# Fitting a nanobody to a mixed surface on a ribonucleotide reductase

A surface that mixes oily and charged side chains poses a chemical problem for a binder. Nonpolar groups gain from being covered, whereas charged and polar groups give up water on burial and need suitable partners in return. The site studied here was such a surface, with leucine, valine, methionine, tyrosines and lysines on β-strands, bordered by polar loops.

The target was the ribonucleoside-diphosphate reductase alpha chain/ribonucleoside-triphosphate reductase of Alkalibacterium, possibly a single domain of it, and the binder was a nanobody. Nothing was measured in a laboratory: every structure and outcome came from computational prediction.

Target sequence: MTGVGFKATKKTLRNLTDIRTNTTLLHSEYKPVPVEKRLENTKVVKMENGYAKIYVGDSKEGWVESLAEYLNLLTKVENEDIHTIKISYNSVRPEGERLKTFGGTASGPAPLQEMFAGIDNVLKNKVDPYLDPIETDDKGYGSVRPVHILDIGNLIGANVVVGGKRIF

Starting nanobody: QVQLQESGGGLVQAGGSLRLSCAGSGRTFSKYDMAWFRQAPGKEREFVSSIFSDDGTTVYRDSVKGRFTIARDNAANAVYLQMNSLKPEDTAVYYCAATLEGETKSYWGQGTQVTVSS

Predicted complex (target, then binder):
């Protein structure tokens, strides 16, 4: 069922009309856990104080899940009280670790970090501030336009979909 | 079984400073995300500041950035909130909260009153 999360993410992107653009994104310092403690699937913890933590799972499915959950935190009404999202990559195998297939080594979490930072930059008008900026309403919602959807899709394709096959 | 005790509140003139302390017992705080909340009369409890256990990252409510500083002392099993340049709108009961890394449930102290007079 690894393709189901990926397909839902592409559908979510095509239907984006209102997304919160004022949520703070934080990346935890990478402190890899022992192999036996690595999560395979992504875990999301929503805290009573308005924080959400995404613990990325060490698998292709886990990476796709982390993206889907990130977007759910920014789009679904039930998550309107979330003001900060912190992403931990500690379960993701470190760069250089030998992959189960011959001849490959792991990328580490950098491709995922770059993807999330890139998406955050798009939502905050940091990619091309002079070309069709997202306008955010008083409640923090902005309407993404085709150029923004393309930029986000390219970040996903470059870092999660294509890279995931190579990384695992 | 985390028990939290806040202290350091009181009456202070606008522009003044206070340091709040949150002492823990039962368990060490090193694996807990620690936060301060406040509640003024007739208002909802609101987030003030937090410090994360995994990497020490701090976050502040916009209205207190630059005035308040959260700090953790794992050796003392305590968390502090240094409050500078206090304003009357900072008047509230301040609560310490602890959440074990990876969990959703928070443990709360009983609160300490901060009153800022104009």
């Amino acid at each position: 069922m690894t393709g189901v999360g990926f397909k839902a993410t592409k559908k979510t992107l095509r239907n984006l009309t209102d997304i919160r653009t004022n949520t703070t994104l934080l990346h935890s310092e990478y402190k890899p856990v022992p192999v036996e403690k690595r999560l395979e699937n992504t875990k999301v913890v929503k805290m009573e104080n308005g924080y959400a933590k995404i613990y990325v799972g060490d698998s292709k499915e886990g990476w796709v899940e982390s993206l889907a959950e990130y977007l759910n935190l920014l789009t679904k009404v039930e998550n309107e009280d979330i003001h900060t999202i912190k992403i931990s990559y500690n379960s993701v195998r470190p760069e250089g670790e030998r992959l189960k297939t011959f001849g490959g080594t792991a990328s580490g979490p950098a491709p995922l970090q770059e993807m999330f930072a890139g998406i955050d930059n798009v939502l905050k008008n940091k990619v091309d501030p002079y070309l069709d900026p997202i306008e955010t309403d008083d409640k923090g919602y902005g309407s993404v336009r085709p150029v923004h959807i393309l930029d986000i899709g390219n970040l996903i394709g470059a870092n999660v979909v294509v890279g995931g096959k190579r990384i695992f | 079984q985390v028990q939290l005790q806040e202290s350091g509140g009181g009456l202070v003139q606008a522009g003044g400073s206070l340091r709040l302390s949150c002492a823990g017992s039962g368990r060490t705080f090193s694996k807990y995300d620690m936060a301060w909340f406040r509640q003024a009369p007739g208002k909802e409890r609101e987030f003030v500041s937090s410090i994360f256990s995994d990497d020490g990252t701090t976050v502040y409510r916009d209205s207190v950035k630059g005035r308040f500083t959260i700090a953790r002392d794992n050796a003392a099993n305590a968390v502090y909130l240094q409050m500078n340049s206090l304003k009357p709108e900072d008047t509230a009961v301040y609560y310490c909260a602890a959440t074990l890394e990876g969990e959703t449930k928070s443990y709360w102290g009983q609160g300490t009153q901060v009153t800022v007079s104009s």

Residues were numbered sequentially along each chain, not by an antibody scheme. At the start, the binder's Phe52, in the CDR2 loop, lay against target Leu26, Tyr51, Lys53 and Lys86. Binder Asp54 and Asp55 paired with target Lys86, while binder Asp33 and Glu101 paired with target Lys53. Each trial altered the baseline, meaning the best design so far, and was compared with it.

## Trial 1: Ser50 to Asp and Gly102 to Asp

Changing the binder's Ser50 to Asp in CDR2 and Gly102 to Asp in CDR3 was predicted to diminish binding. Ser50 had rested against target Tyr51 and hydrogen-bonded to it, while Gly102 had only grazed target Lys43, Val45 and Tyr55. The variant could not be placed reliably, so its contacts were unknown. Burying a carboxylate beside the tyrosine may have been costly, but the substitutions were not separated. The baseline stayed.

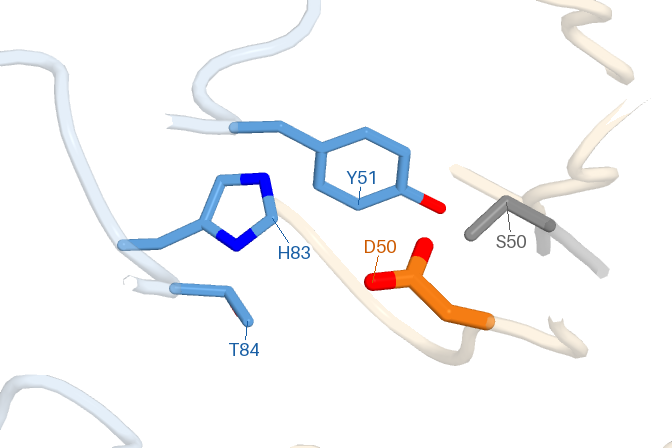
Binder Ser50 to Asp near target Tyr51, His83 and Thr84, with the old side chain gray, the new one orange and target residues blue. Throughout, dashed lines are the polar contacts of just the one model drawn; a bond that most other predictions lack is treated as absent in the text.

## Trial 2: Glu101 to Asp and Gly102 to His

Glu101 to Asp with Gly102 to His, both in CDR3, left predicted binding about the same. Asp101 kept the glutamate's salt bridge to target Lys53 and hydrogen bond to target Tyr55. His102 leaned on Tyr55, which the glycine had hardly reached. The added contact brought the pair no net advantage, and neither substitution was kept.

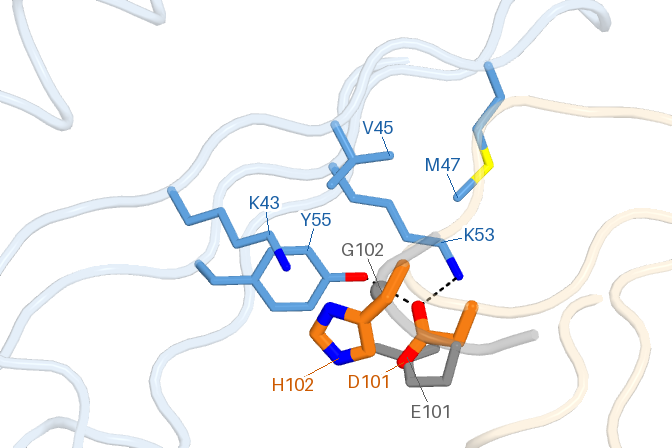
Binder Glu101 to Asp and Gly102 to His, with target Lys43, Val45, Met47, Lys53 and Tyr55.

## Trial 3: Glu101 to Asp

On its own, Glu101 to Asp was predicted to boost binding. The partners were still target Lys53 and Tyr55, so the contacts alone did not explain the gain. Aspartate is one methylene shorter and may have held the same charge in place with less flexibility. By comparison, His102 appeared to have cancelled this benefit in trial 2. Asp101 entered the baseline.

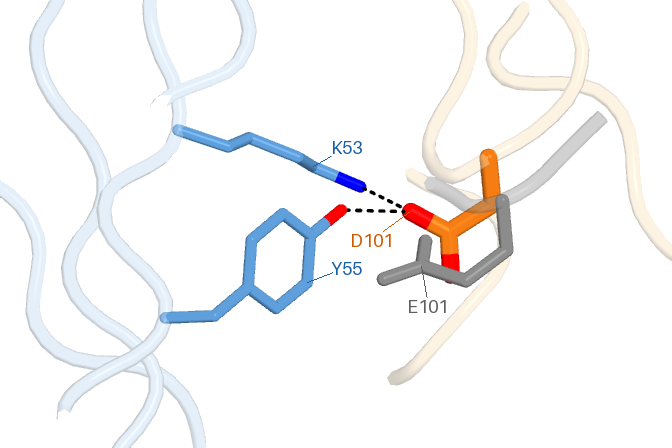
Binder Glu101 to Asp beside target Lys53 and Tyr55.

## Trial 4: Glu103 to Tyr

Glu103 to Tyr, in CDR3, was predicted to diminish binding greatly. The glutamate had only skimmed target Val45 and Met47, and no dependable arrangement emerged for the variant. An aromatic ring might seem suited to those nonpolar neighbours, and the old contacts did not explain the loss in this background. The baseline was unchanged.

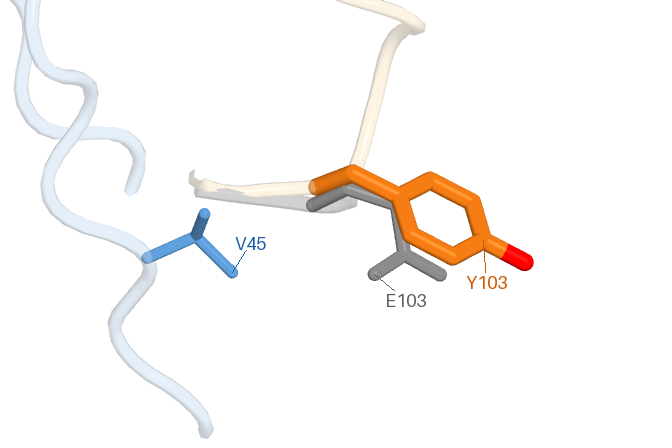
Binder Glu103 to Tyr near target Val45.

## Trial 5: Ser106 to Tyr

With Ser106 to Tyr in CDR3, predicted binding diminished sharply. The serine had sat against target Glu48 and hydrogen-bonded to it through its own backbone. The variant's position on the target was uncertain. Tyrosine has the same backbone groups, so its bulk may have prevented a close approach to this target loop. Ser106 was retained.

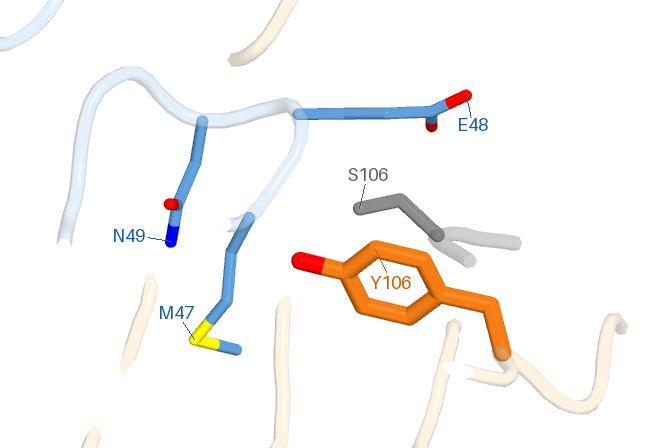
Binder Ser106 to Tyr, with target Met47, Glu48 and Asn49.

## Trial 6: Asp33 to Asn and Glu103 to Tyr

Together, Asp33 to Asn in CDR1 and Glu103 to Tyr in CDR3 were predicted to boost binding greatly. Asp33 had formed a salt bridge with target Lys53, whereas neutral Asn33 just brushed target Tyr51. Tyr103, like the glutamate, made only marginal contact with target Val45 and Met47.

The surroundings rearranged. Binder Asp101 gained a hydrogen bond to Tyr51 and nestled against Lys53, and binder Thr99 met target Asn49. Binder Phe47 and Ser50 lost their contacts with Tyr51. Removing a neighbouring negative charge may have let Asp101 settle more favourably on the lysine.

Tyr103 alone had fared badly on the same baseline, so Asn33 made the difference between those variants. Asn33 was never tested alone, however, and the tyrosine's share remained unknown. Both were carried forward.

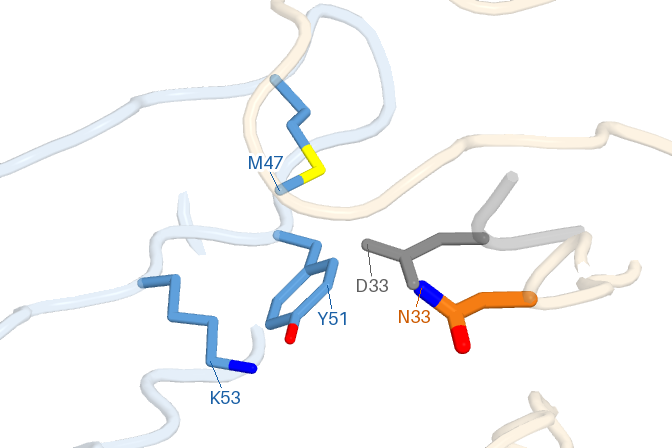
Binder Asp33 to Asn, with target Met47, Tyr51 and Lys53.

## Trial 7: Phe52 to Leu and Asp54 to Trp

The CDR2 pair Phe52 to Leu and Asp54 to Trp was predicted to diminish binding severely. In the baseline, Phe52 covered target Leu26, Tyr51, Thr84 and Lys86, and Asp54 formed a salt bridge with Lys86. No trustworthy complex was obtained for the variant. Losing the broad ring, replacing the charge with a bulky indole, or both could have been responsible. The pair was discarded.

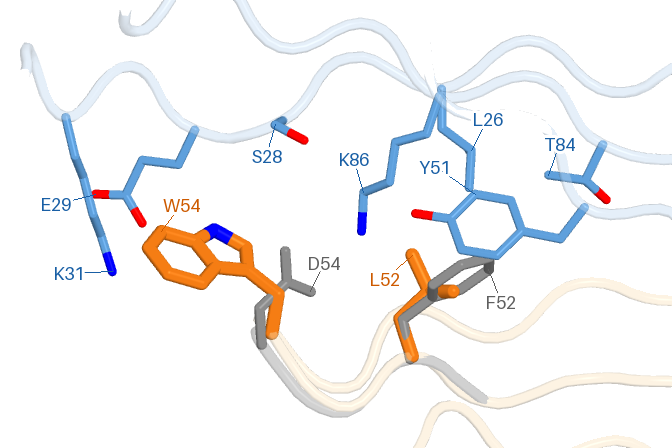
Binder Phe52 to Leu and Asp54 to Trp, laid onto the baseline's pose, with target residues including Leu26, Tyr51, Thr84 and Lys86.

## Trial 8: Thr57 to Asp

Thr57 to Asp, in CDR2, was predicted to diminish binding by a wide margin. The threonine's contact with target Leu26 gave way to a salt bridge with target Lys86. Farther off, binder Thr99 left target Asn49, and binder Asp101 lost its hydrogen bond to target Tyr51 and its close fit against Lys53.

Lys86 already had binder Asp54 and Asp55 as partners. Another acid probably added little, while sacrificing nonpolar cover and shifting the interface. Thr57 stayed.

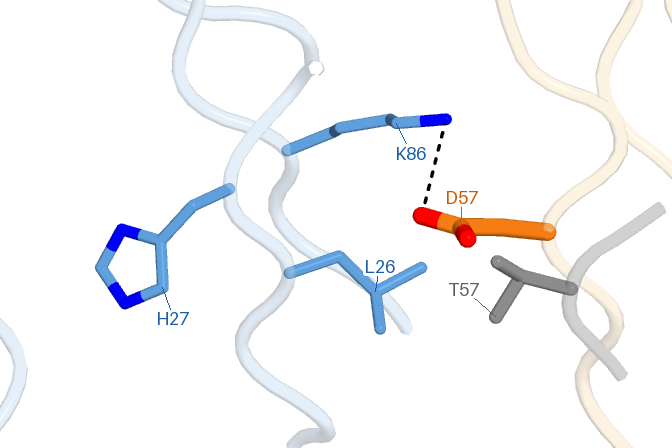
Binder Thr57 to Asp, with target Leu26, His27 and Lys86.

## Trial 9: Asp54 to Thr and Val59 to Gln

Predicted binding was much diminished by Asp54 to Thr with Val59 to Gln, both in CDR2. Asp54 had paired with target Lys86, and Val59 had rested on target Thr24. The variant lacked a credible placement. Threonine cannot form a salt bridge, and glutamine is longer and more polar than valine, so either could have mattered. Neither was adopted.

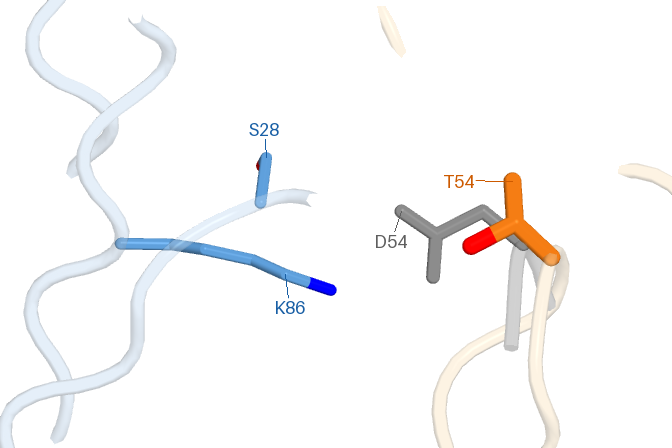
Binder Asp54 to Thr, laid onto the baseline's pose, with target Ser28 and Lys86.

## Trial 10: Phe52 to Ser and Asp101 to Pro

Phe52 to Ser in CDR2, combined with Asp101 to Pro in CDR3, was predicted to diminish binding heavily. The substitutions removed both the ring over target Leu26 and Tyr51 and the carboxylate that engaged target Tyr51 and Lys53. Proline also restricts the backbone. With no reliable structure and both loops altered, the loss could not be apportioned. The baseline stood.

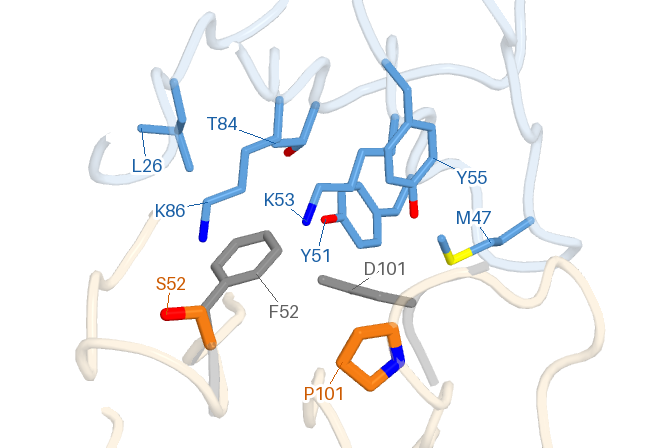
Binder Phe52 to Ser and Asp101 to Pro, laid onto the baseline's pose, with target residues including Leu26, Tyr51, Lys53 and Lys86.

## Trial 11: Gly102 to Asp

Gly102 to Asp, in CDR3, made no appreciable difference to predicted binding. The glycine's backbone had hydrogen-bonded to target Tyr55. Asp102 also bonded to Tyr55 and added a salt bridge with target Lys43, whose benefit may have been offset by lost hydration or loop flexibility. This tolerance cast suspicion on Asp50 in trial 1, although the baseline had since changed. Gly102 remained.

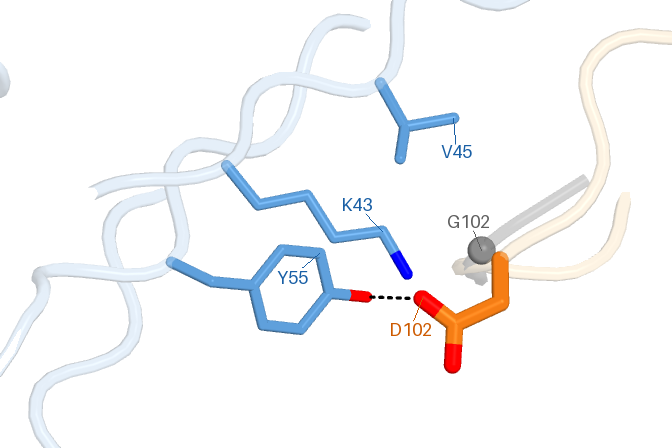
Binder Gly102 to Asp, with target Lys43, Val45 and Tyr55.

## Trial 12: Tyr103 to Trp and Thr104 to Leu

A large drop in predicted binding followed Tyr103 to Trp with Thr104 to Leu, both in CDR3. Tyr103 had lain at the fringe of target Val45 and Met47, while Thr104 had made a backbone-to-backbone hydrogen bond with target Glu48. The variant could not be positioned with confidence. The larger side chains may have disturbed the loop, but neither was tested alone. Both were dropped.

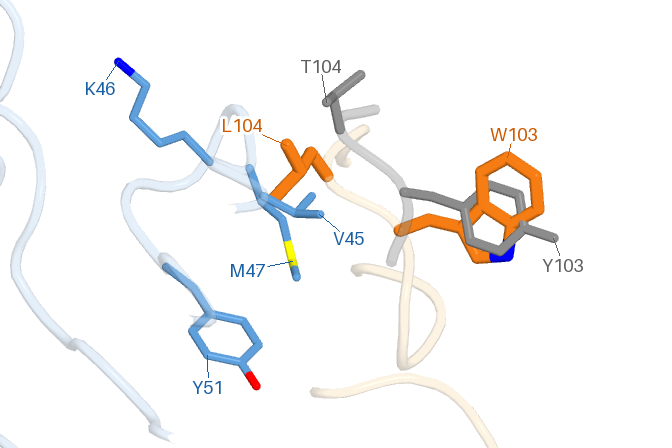
Binder Tyr103 to Trp and Thr104 to Leu, laid onto the baseline's pose, with target Val45, Lys46, Met47 and Tyr51.

## Trial 13: Phe52 to Tyr

Phe52 to Tyr, in CDR2, was predicted to diminish binding substantially. The new ring still met target Tyr51 but no longer lay against Leu26, Thr84 or Lys86. Binder Asp101 loosened against target Lys53, binder Gly102 lost its bond to target Tyr55, and binder Thr99 exchanged packing on target Asn49 for a hydrogen bond.

The added hydroxyl apparently could not be accommodated without moving the ring. A need for phenylalanine's particular shape would also fit the results with leucine and serine, though those came in pairs. Phe52 was kept.

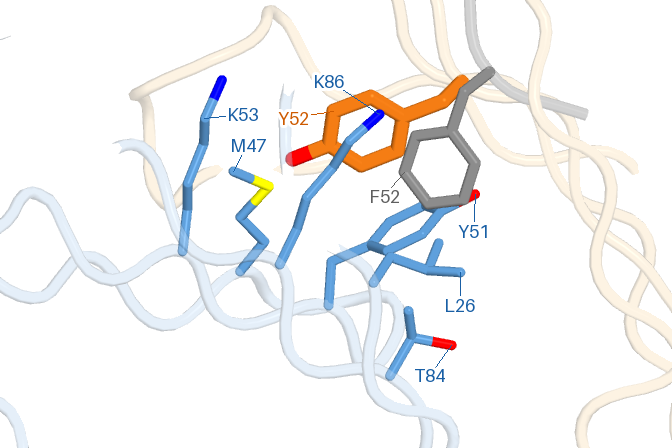
Binder Phe52 to Tyr, with target Leu26, Met47, Tyr51, Lys53, Thr84 and Lys86.

## Trial 14: Asp55 to Glu and Tyr103 to Ser

Asp55 to Glu in CDR2 and Tyr103 to Ser in CDR3 were together predicted to diminish binding strongly. Asp55 had paired with target Lys86. The longer Glu55 instead lay against target Glu29, hydrogen-bonding to its backbone but bringing like charges close. Ser103 remained as peripheral to target Val45 and Met47 as the tyrosine, while binder Thr99 and Ser106 lost contacts with target Asn49.

Trading attraction for repulsion was a plausible cause, but Ser103 could have contributed. The baseline held.

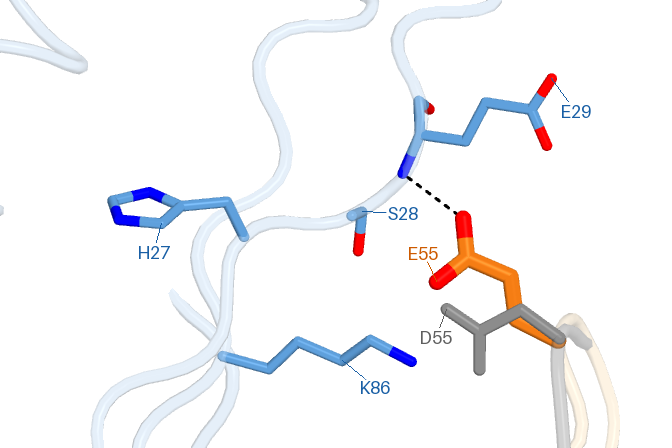
Binder Asp55 to Glu, with target His27, Ser28, Glu29 and Lys86.

## Trial 15: Thr99 to Leu

Thr99 to Leu, in CDR3, was predicted to diminish binding steeply. The threonine had fitted against target Met47 and Asn49, and no convincing complex was found with leucine. Although leucine suits methionine chemically, it may have been too large here, or too nonpolar beside the asparagine. Thr99 stayed in place.

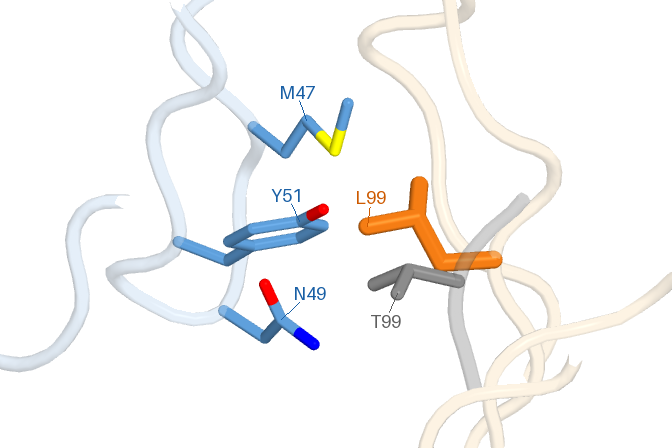
Binder Thr99 to Leu, with target Met47, Asn49 and Tyr51.

## Trial 16: Thr104 to Glu

After Thr104 to Glu in CDR3, predicted binding was essentially unchanged. The backbone-to-backbone hydrogen bond with target Glu48 persisted, and binder Ser106 gained contact with that residue. A main-chain interaction can survive a change of side chain, which probably explained the tolerance. The substitution was not carried forward.

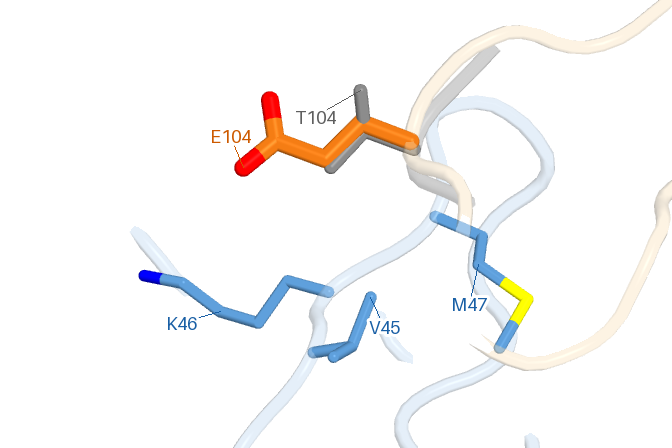
Binder Thr104 to Glu, with target Val45, Lys46 and Met47.

## The final design

The best design was that of trial 6, carrying Asp33 to Asn, Glu101 to Asp and Glu103 to Tyr. It was predicted to bind far better than the start, although its modelled interface was only moderately confident.

Final nanobody: QVQLQESGGGLVQAGGSLRLSCAGSGRTFSKYNMAWFRQAPGKEREFVSSIFSDDGTTVYRDSVKGRFTIARDNAANAVYLQMNSLKPEDTAVYYCAATLDGYTKSYWGQGTQVTVSS

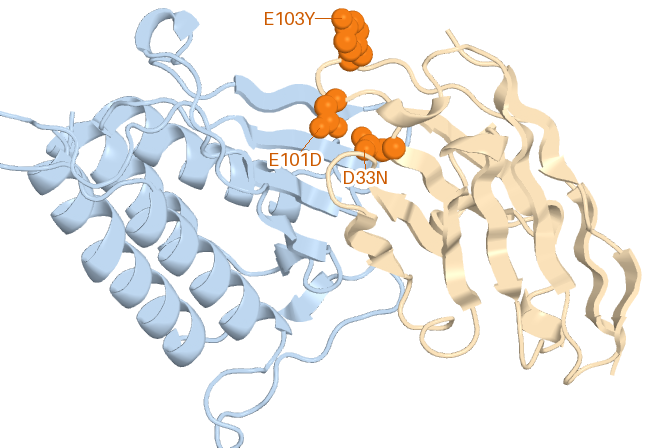
The whole final complex, with the target pale blue, the binder pale orange and the side chains that differ from the start as orange spheres.

## What the target asked of a binder

In CDR2, the predictions favoured phenylalanine at binder position 52, spanning target Leu26, Tyr51, Thr84 and Lys86, with threonine at 57 covering Leu26. Aspartates at 54 and 55 met the charge of Lys86, though both were replaced only in paired substitutions.

In CDR3, they favoured a short acid at binder position 101 for target Lys53 and Tyr51, and compact side chains at 99 and 106 along target Met47, Glu48 and Asn49. Binder framework residues Phe37 and Trp108 also covered Asn49, and Phe47 met target His83, but none was varied. Neutral Asn33 in CDR1 was favoured in combination with Tyr103. Binder positions 102 and 104 accepted acids without benefit.

The predictions argued against a tyrosine at binder position 52, an acid at 57, extra bulk at 99 or 106 and, less certainly, a longer acid at 55 reaching toward target Glu29. Overall, they favoured close fit and well-placed charges over additional salt bridges.